# Antibody variants against a RimI-like acetylase

The target is the ribosomal protein S18 acetylase RimI-like enzyme from Actinomycetospora.

Target sequence: MTGPTITLHDARPDAEPGLGALRGYVGDVIGRMNGRPATDEEIDAFVAESPHGGLVPPEGVFVLALGAEDTVLGCAGLRFVGPGVPDDAAEIKRMWTAPAARGLGVGKALLDDLLRRAREAGRARVVLDTRADLVEARTLYERAGFVEVEPYNANPYAQVWYALDLR

Starting antibody Fv, with heavy (HC) and light (LC) chains each numbered sequentially: VH: QVQLVQSGAEVKKPGSSVKVSCKASGYTFTSGGPHWVRQAPGQGLEWIGVIYPDAGTTAYNQKFKGRATITADKSTSTAYMELSSLRSEDTAVYYCARIDYRDKDPQHALTVWGQGTLVTVSS VL: QIQLTQSPSSLSASVGDRVTITCSASSSFGVFYWYQQKPGKAPKAWIYKTSNLQSGVPSRFSGSGSGTDYTLTISSLQPEDFATYYCQQATEDTSTFGGGTKVEIK

This is the structural model for those sequences.
Amino acid sequence: MTGPTITLHDARPDAEPGLGALRGYVGDVIGRMNGRPATDEEIDAFVAESPHGGLVPPEGVFVLALGAEDTVLGCAGLRFVGPGVPDDAAEIKRMWTAPAARGLGVGKALLDDLLRRAREAGRARVVLDTRADLVEARTLYERAGFVEVEPYNANPYAQVWYALDLR
Amino acid sequence: QVQLVQSGAEVKKPGSSVKVSCKASGYTFTSGGPHWVRQAPGQGLEWIGVIYPDAGTTAYNQKFKGRATITADKSTSTAYMELSSLRSEDTAVYYCARIDYRDKDPQHALTVWGQGTLVTVSS
Amino acid sequence: QIQLTQSPSSLSASVGDRVTITCSASSSFGVFYWYQQKPGKAPKAWIYKTSNLQSGVPSRFSGSGSGTDYTLTISSLQPEDFATYYCQQATEDTSTFGGGTKVEIK
Repeated sequence: MTGPTITLHDARPDAEPGLGALRGYVGDVIGRMNGRPATDEEIDAFVAESPHGGLVPPEGVFVLALGAEDTVLGCAGLRFVGPGVPDDAAEIKRMWTAPAARGLGVGKALLDDLLRRAREAGRARVVLDTRADLVEARTLYERAGFVEVEPYNANPYAQVWYALDLR
Repeated sequence: QVQLVQSGAEVKKPGSSVKVSCKASGYTFTSGGPHWVRQAPGQGLEWIGVIYPDAGTTAYNQKFKGRATITADKSTSTAYMELSSLRSEDTAVYYCARIDYRDKDPQHALTVWGQGTLVTVSS
Repeated sequence: QIQLTQSPSSLSASVGDRVTITCSASSSFGVFYWYQQKPGKAPKAWIYKTSNLQSGVPSRFSGSGSGTDYTLTISSLQPEDFATYYCQQATEDTSTFGGGTKVEIK
């Protein structure tokens, strides 16, 4: 039997199973910012401040990568409006791969799907911000053609800003 | 050298509007604000909102939504904050401020401030 | 939005004293900053991301904290430290300031 097939599904970030993936992402972000594991209280507070983050139709979309028996392998979101989103762009948010699913091409599958959606929406560019120490994610973006740009938002968790021209 | 230079003091009547300008020099206008912050006499700092000039999008403190309007003119490197339906409690010094992204490790603190604009609302 | 409560609202201390100012957040989420403001002047960025001193800030200043509770400490108060200090918190979407702590030197 071959390894599990990755399938991509639209989900809500504020309800299961999407909420579980979102909490995984938030735990990683807070943990890296603070240099220690995030607490459930910190994760709860983050989620409570922006339950769907604009990642629900028609403003955006949230996508899960599922494996065998609907195991959540990762998530990513794309939004078309929001603070600091350029009017000709779509913004990638909440890109996350579960630790046990690394090396399975989950990030690439999610990224490729979001880029397709941005093109279908007629956006000229895709933008994102990330942390400098997320080396695997940065490698993924750079291989897809993203280039580092000047900051386009004031997100205090961001250290590096990227853009990809879709035209 | 990065600088933010604001328009001069204003005296306004209740019910009117004020529009404060903030001209930037010495940096690329398109990123990091400016933010708008006010300070009533003897009081603390109060964040009003921010504009992202390249995108033209804004974010506001909920207290000021509906009364404050932040805009920018990229051709003159000037941002504006307009506050409508003025009341005496809107008497304050209004600052523009921004993050200086010239450092390699973005600090995200407001490191560049204008000199402030006193707006007095009195009958 | 996260609300910030600074304590005390003011204090008086002698040159050489250790001074501690606290900032409590209504929620355990956000990135924290400190500003110094002297009378008639715009605020100056002082400490960023909880504990990192801005360039030119004397080493007698330090910042610490986690969760909802953050502090600014002056290990040995100097006459030039007379000022009001503000904490600030930022999230992806919003920012708020504390009410300030006025430090008077005697």

Every structure and binding effect described here is a computational prediction, not a measurement.

## Trial 1. LC S28M, F29R and G30A

Together, LC S28M, F29R and G30A are expected to hurt, so the starting design remains the current lead. LC F29 lies against target A45, F46, E49 and Y157, whereas arginine reaches only E49, forming a salt bridge. Lost aromatic packing probably outweighs both that bridge and the methionine's closer fit against target E41, E42 and A45, though no mutation is tested alone.

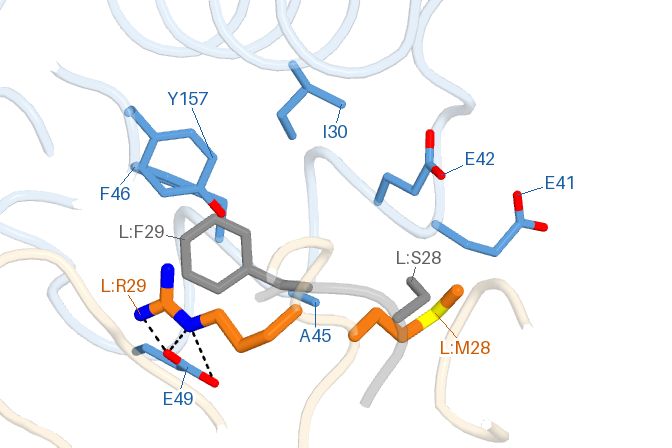
LC F29R and S28M, old side chains gray and new orange, with target residues including A45, F46 and E49 in blue. Dashes in these pictures mark polar contacts in a single prediction; the text follows the consensus of the predictions, so the two can differ.

## Trial 2. LC F29Y, G30N and E92L

LC F29Y, G30N and E92L are expected to hurt badly and are dropped. Leucine cannot replace the salt bridges from LC E92 to target K93 and R94. That is a plausible cause, but the variant cannot be placed reliably, so its contacts are unknown.

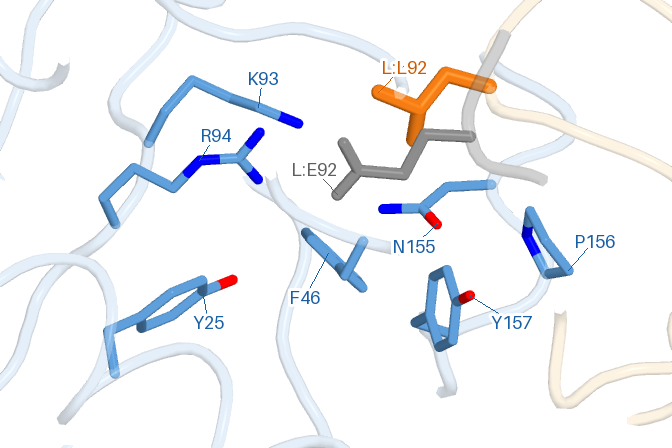
LC E92L with target K93, R94, N155 and Y157.

## Trial 3. LC K49Y

Little change is expected from LC K49Y, which is not kept. The lysine grazes target P156, while tyrosine hydrogen-bonds to its backbone. Losses elsewhere may cancel this gain: HC P106 leaves target Q159, and HC H108 leaves target W161.

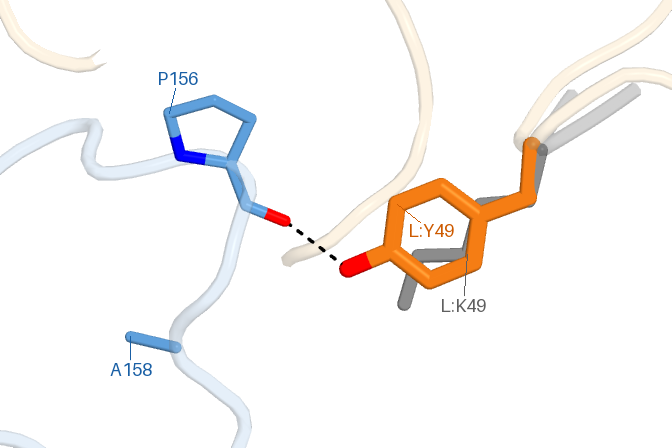
LC K49Y with target P156 and A158.

## Trial 4. HC T57S

HC T57S is expected to help, and this variant becomes the current lead. In CDR-H2, threonine hydrogen-bonds to the backbone of target G84. Serine instead nestles against target G84 and P86 and bonds to the backbone of Y152. Hydrogen bonds also appear from HC S31 to target E150 and from the HC A55 backbone to target R125. Shedding a methyl group while keeping the hydroxyl may let the loop settle closer.

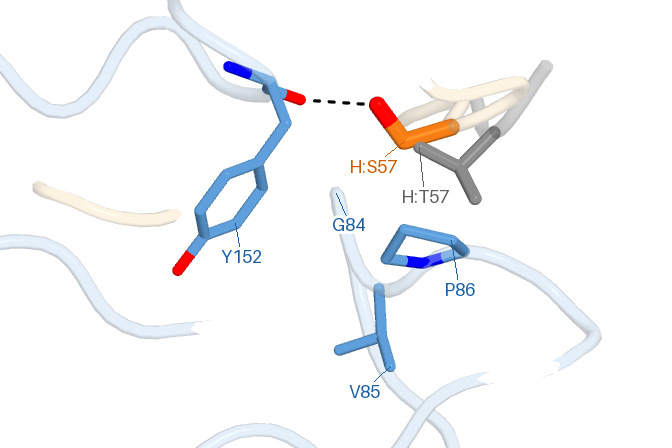
HC T57S with target G84, P86 and Y152, the old binder superimposed on the new pose.

## Trial 5. HC S57A with LC G30F and T91Y

Combining HC S57A with LC G30F and T91Y is expected to hurt severely, and the current lead stands. No dependable pose emerges. Alanine lacks the hydroxyl that bonds to target Y152, and the new rings might crowd the target's A154–Y157 loop, where the LC G30 backbone makes a hydrogen bond.

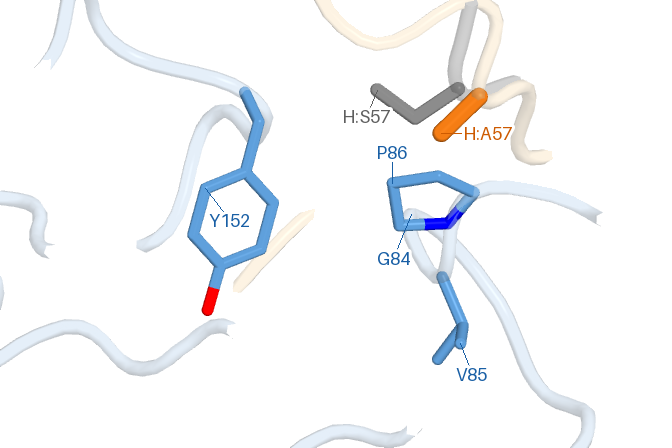
HC S57A with target G84, P86 and Y152, the variant superimposed on the earlier pose.

## Trial 6. HC S57D with LC S28G and T91S

HC S57D with LC S28G and T91S is expected neither to help nor to hurt, and is set aside. The antibody shifts, and HC D57 trades serine's contacts for a hydrogen bond to the backbone of target G82. The LC G28 backbone bonds to target N34, and LC S91 to target E49. Gains and losses apparently balance.

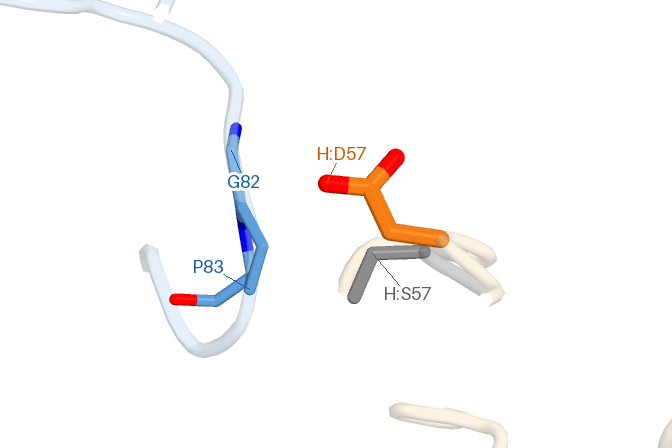
HC S57D with target G82 and P83, the old binder superimposed on the new pose.

## Trial 7. HC D54Y and T58R with LC S28Y

HC D54Y and T58R with LC S28Y are expected to help, and all enter the current lead. Both tyrosines replace residues that scarcely reach the target: HC Y54 rests on target V149 and E150, and LC Y28 on the target's helical E42 and A45. HC position 58 keeps its backbone hydrogen bond with target G84. The added packing plausibly outweighs hydrogen bonds lost by HC S31 and Y52, although individual contributions cannot be separated.

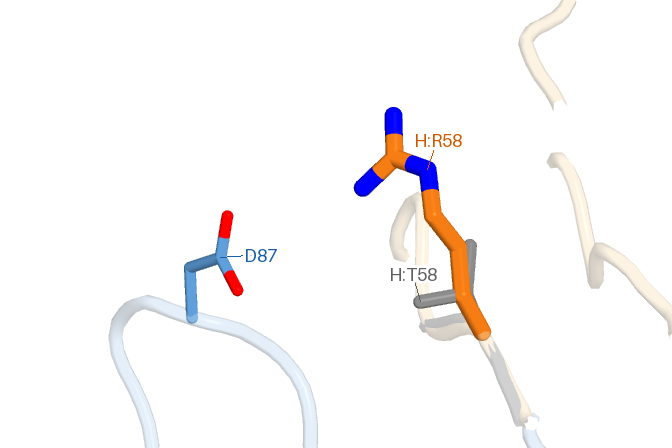
HC T58R with target D87.

## Trial 8. HC S57R and R58N with LC G30F

The set HC S57R, HC R58N and LC G30F is expected to hurt greatly and is discarded. Without a trustworthy pose, any explanation is tentative. Arginine may be too long for serine's niche beside target G84 and P86, and phenylalanine may disturb CDR-L1 near target Y157.

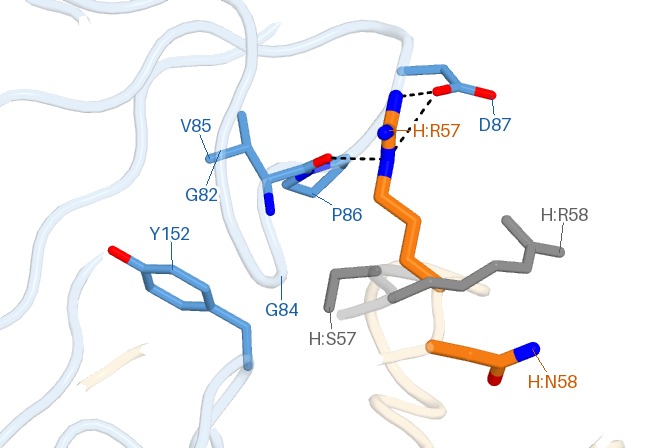
HC S57R and R58N with target G84, P86, D87 and Y152.

## Trial 9. HC R58T and D105P

Pairing HC R58T with D105P is expected to help, and both are carried forward. The restored threonine keeps the backbone bond to target G84, which needs no particular side chain. In CDR-H3, aspartate only brushes target Q159, whereas proline sits against it, now joined by HC P106. Proline may steady the loop, but its effect is not isolated.

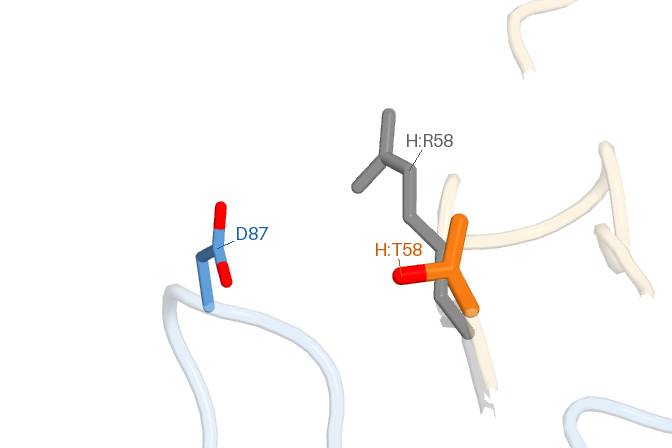
HC R58T with target D87.

## Trial 10. HC Y52W

On its own, HC Y52W is expected to hurt, so tyrosine stays. Both rings cover target P151 through A154, and tryptophan even adds a hydrogen bond to the N153 backbone. The contacts do not explain this result.

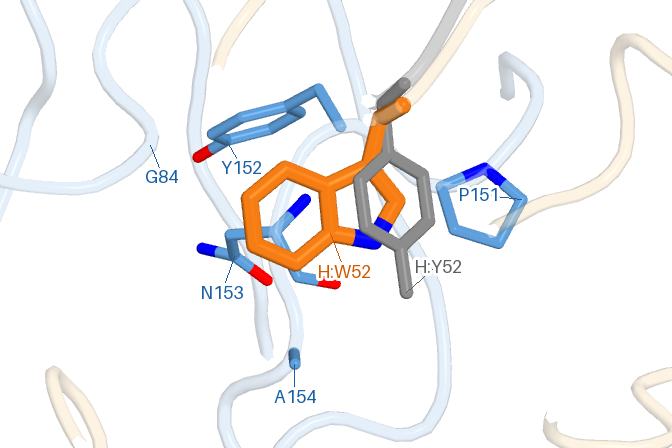
HC Y52W with target P151, Y152, N153 and A154.

## Trial 11. HC S31I and S57F

HC S31I and S57F are expected to hurt substantially, and neither is retained. HC position 31 remains marginal to the interface. Phenylalanine lies on target G82 and P83, abandoning serine's bond to Y152, and HC T58 loses its bond to target G84. Despite new contacts elsewhere, this suggests that bulk displaces CDR-H2.

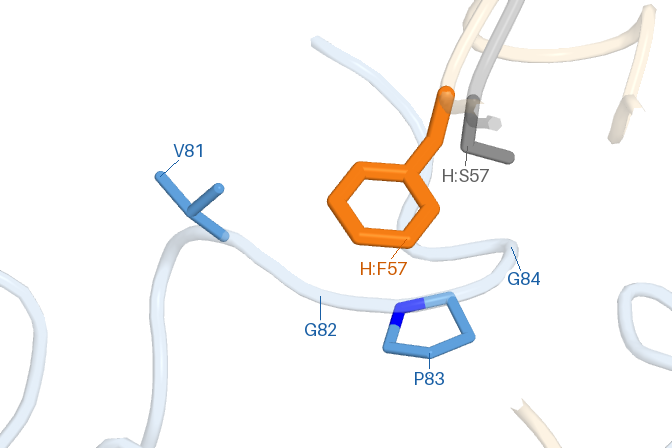
HC S57F with target G82, P83 and G84, the old binder superimposed on the new pose.

## Trial 12. HC P105E with LC T91I

Introducing HC P105E with LC T91I is expected to hurt sharply, leaving the current lead unchanged. Glutamate hydrogen-bonds to target Q159, but HC P106 loses its hold on target Q159 and W161. LC I91 finds no stable partner, and LC E92 no longer rests on target N155. The new polar contacts seem a poor exchange for this packing.

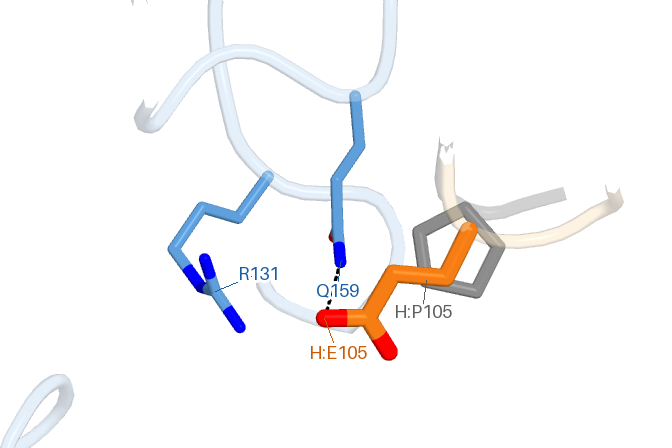
HC P105E with target R131 and Q159.

## Trial 13. HC Y101I and P106N with LC G30F

HC Y101I and P106N with LC G30F are expected to hurt and are not adopted. HC Y101 and P106 together cover target P151, Q159 and W161, while neither replacement keeps a lasting contact. LC F30 merely skims target M33 and Y157. Uncovering the largely nonpolar W161 patch is a likely cost.

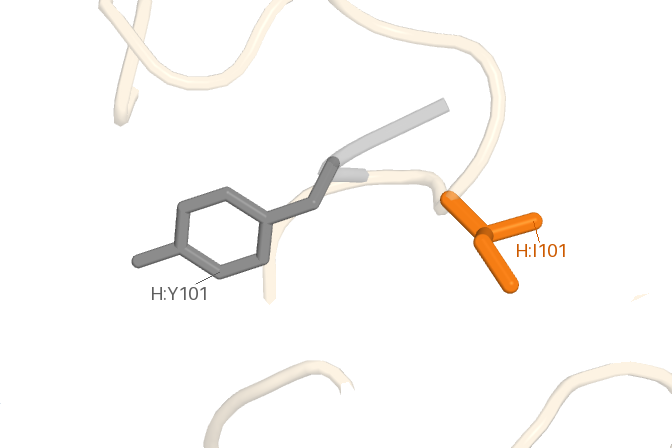
HC Y101I, the old binder superimposed on the new pose, with no target residue near enough to draw.

## Trial 14. HC A55M

HC A55M is expected to make little difference, and alanine remains. Methionine keeps the contact with target P86 and extends to R125, V127 and Y152. Why this broader reach brings no predicted benefit is unclear.

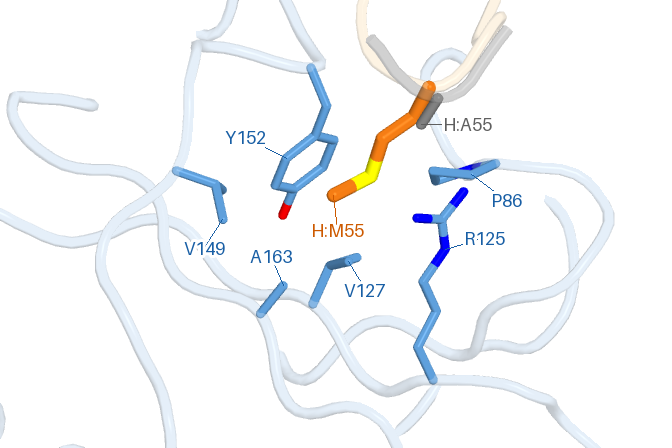
HC A55M with target P86, R125, V127 and Y152.

## The resulting design

The best design comes from trial 9. Relative to the start it carries HC D54Y, T57S and D105P and LC S28Y, which together are expected to help greatly, and its interface is modelled with confidence.

Final sequence: VH: QVQLVQSGAEVKKPGSSVKVSCKASGYTFTSGGPHWVRQAPGQGLEWIGVIYPYAGSTAYNQKFKGRATITADKSTSTAYMELSSLRSEDTAVYYCARIDYRDKPPQHALTVWGQGTLVTVSS VL: QIQLTQSPSSLSASVGDRVTITCSASSYFGVFYWYQQKPGKAPKAWIYKTSNLQSGVPSRFSGSGSGTDYTLTISSLQPEDFATYYCQQATEDTSTFGGGTKVEIK

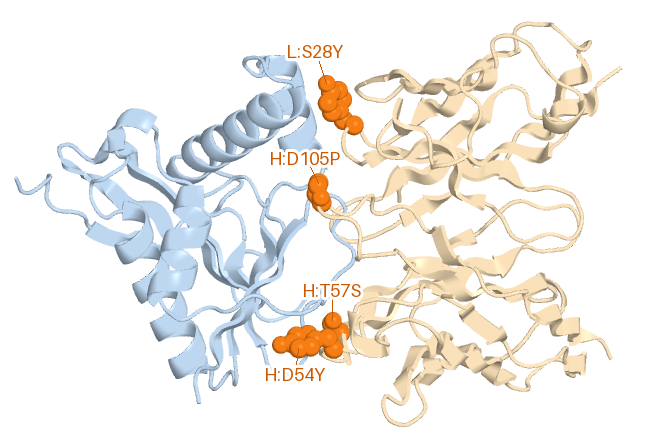
The final complex, target pale blue and antibody pale orange, with side chains that differ from the start as orange spheres.

In CDR-H2, the predictions favor a small hydroxyl side chain at HC 57, between target G84, P86 and Y152, and tyrosine over tryptophan at HC 52. These preferences rest on single mutations, while the others are inferred from combinations.

The favored designs cover the target's P151, Q159 and W161 with rings, supplied by HC Y101, P105, P106 and H108. They also place aromatics at HC 54, beside target V149 and E150, and at LC 28 and 29, against the target's helices. An acidic residue at LC 92 complements target K93 and R94.

The predictions argue against bulk at HC 57 or LC 91, and against replacing LC G30, although those changes appear only alongside others. They also discourage giving up ring packing for a new hydrogen bond or salt bridge.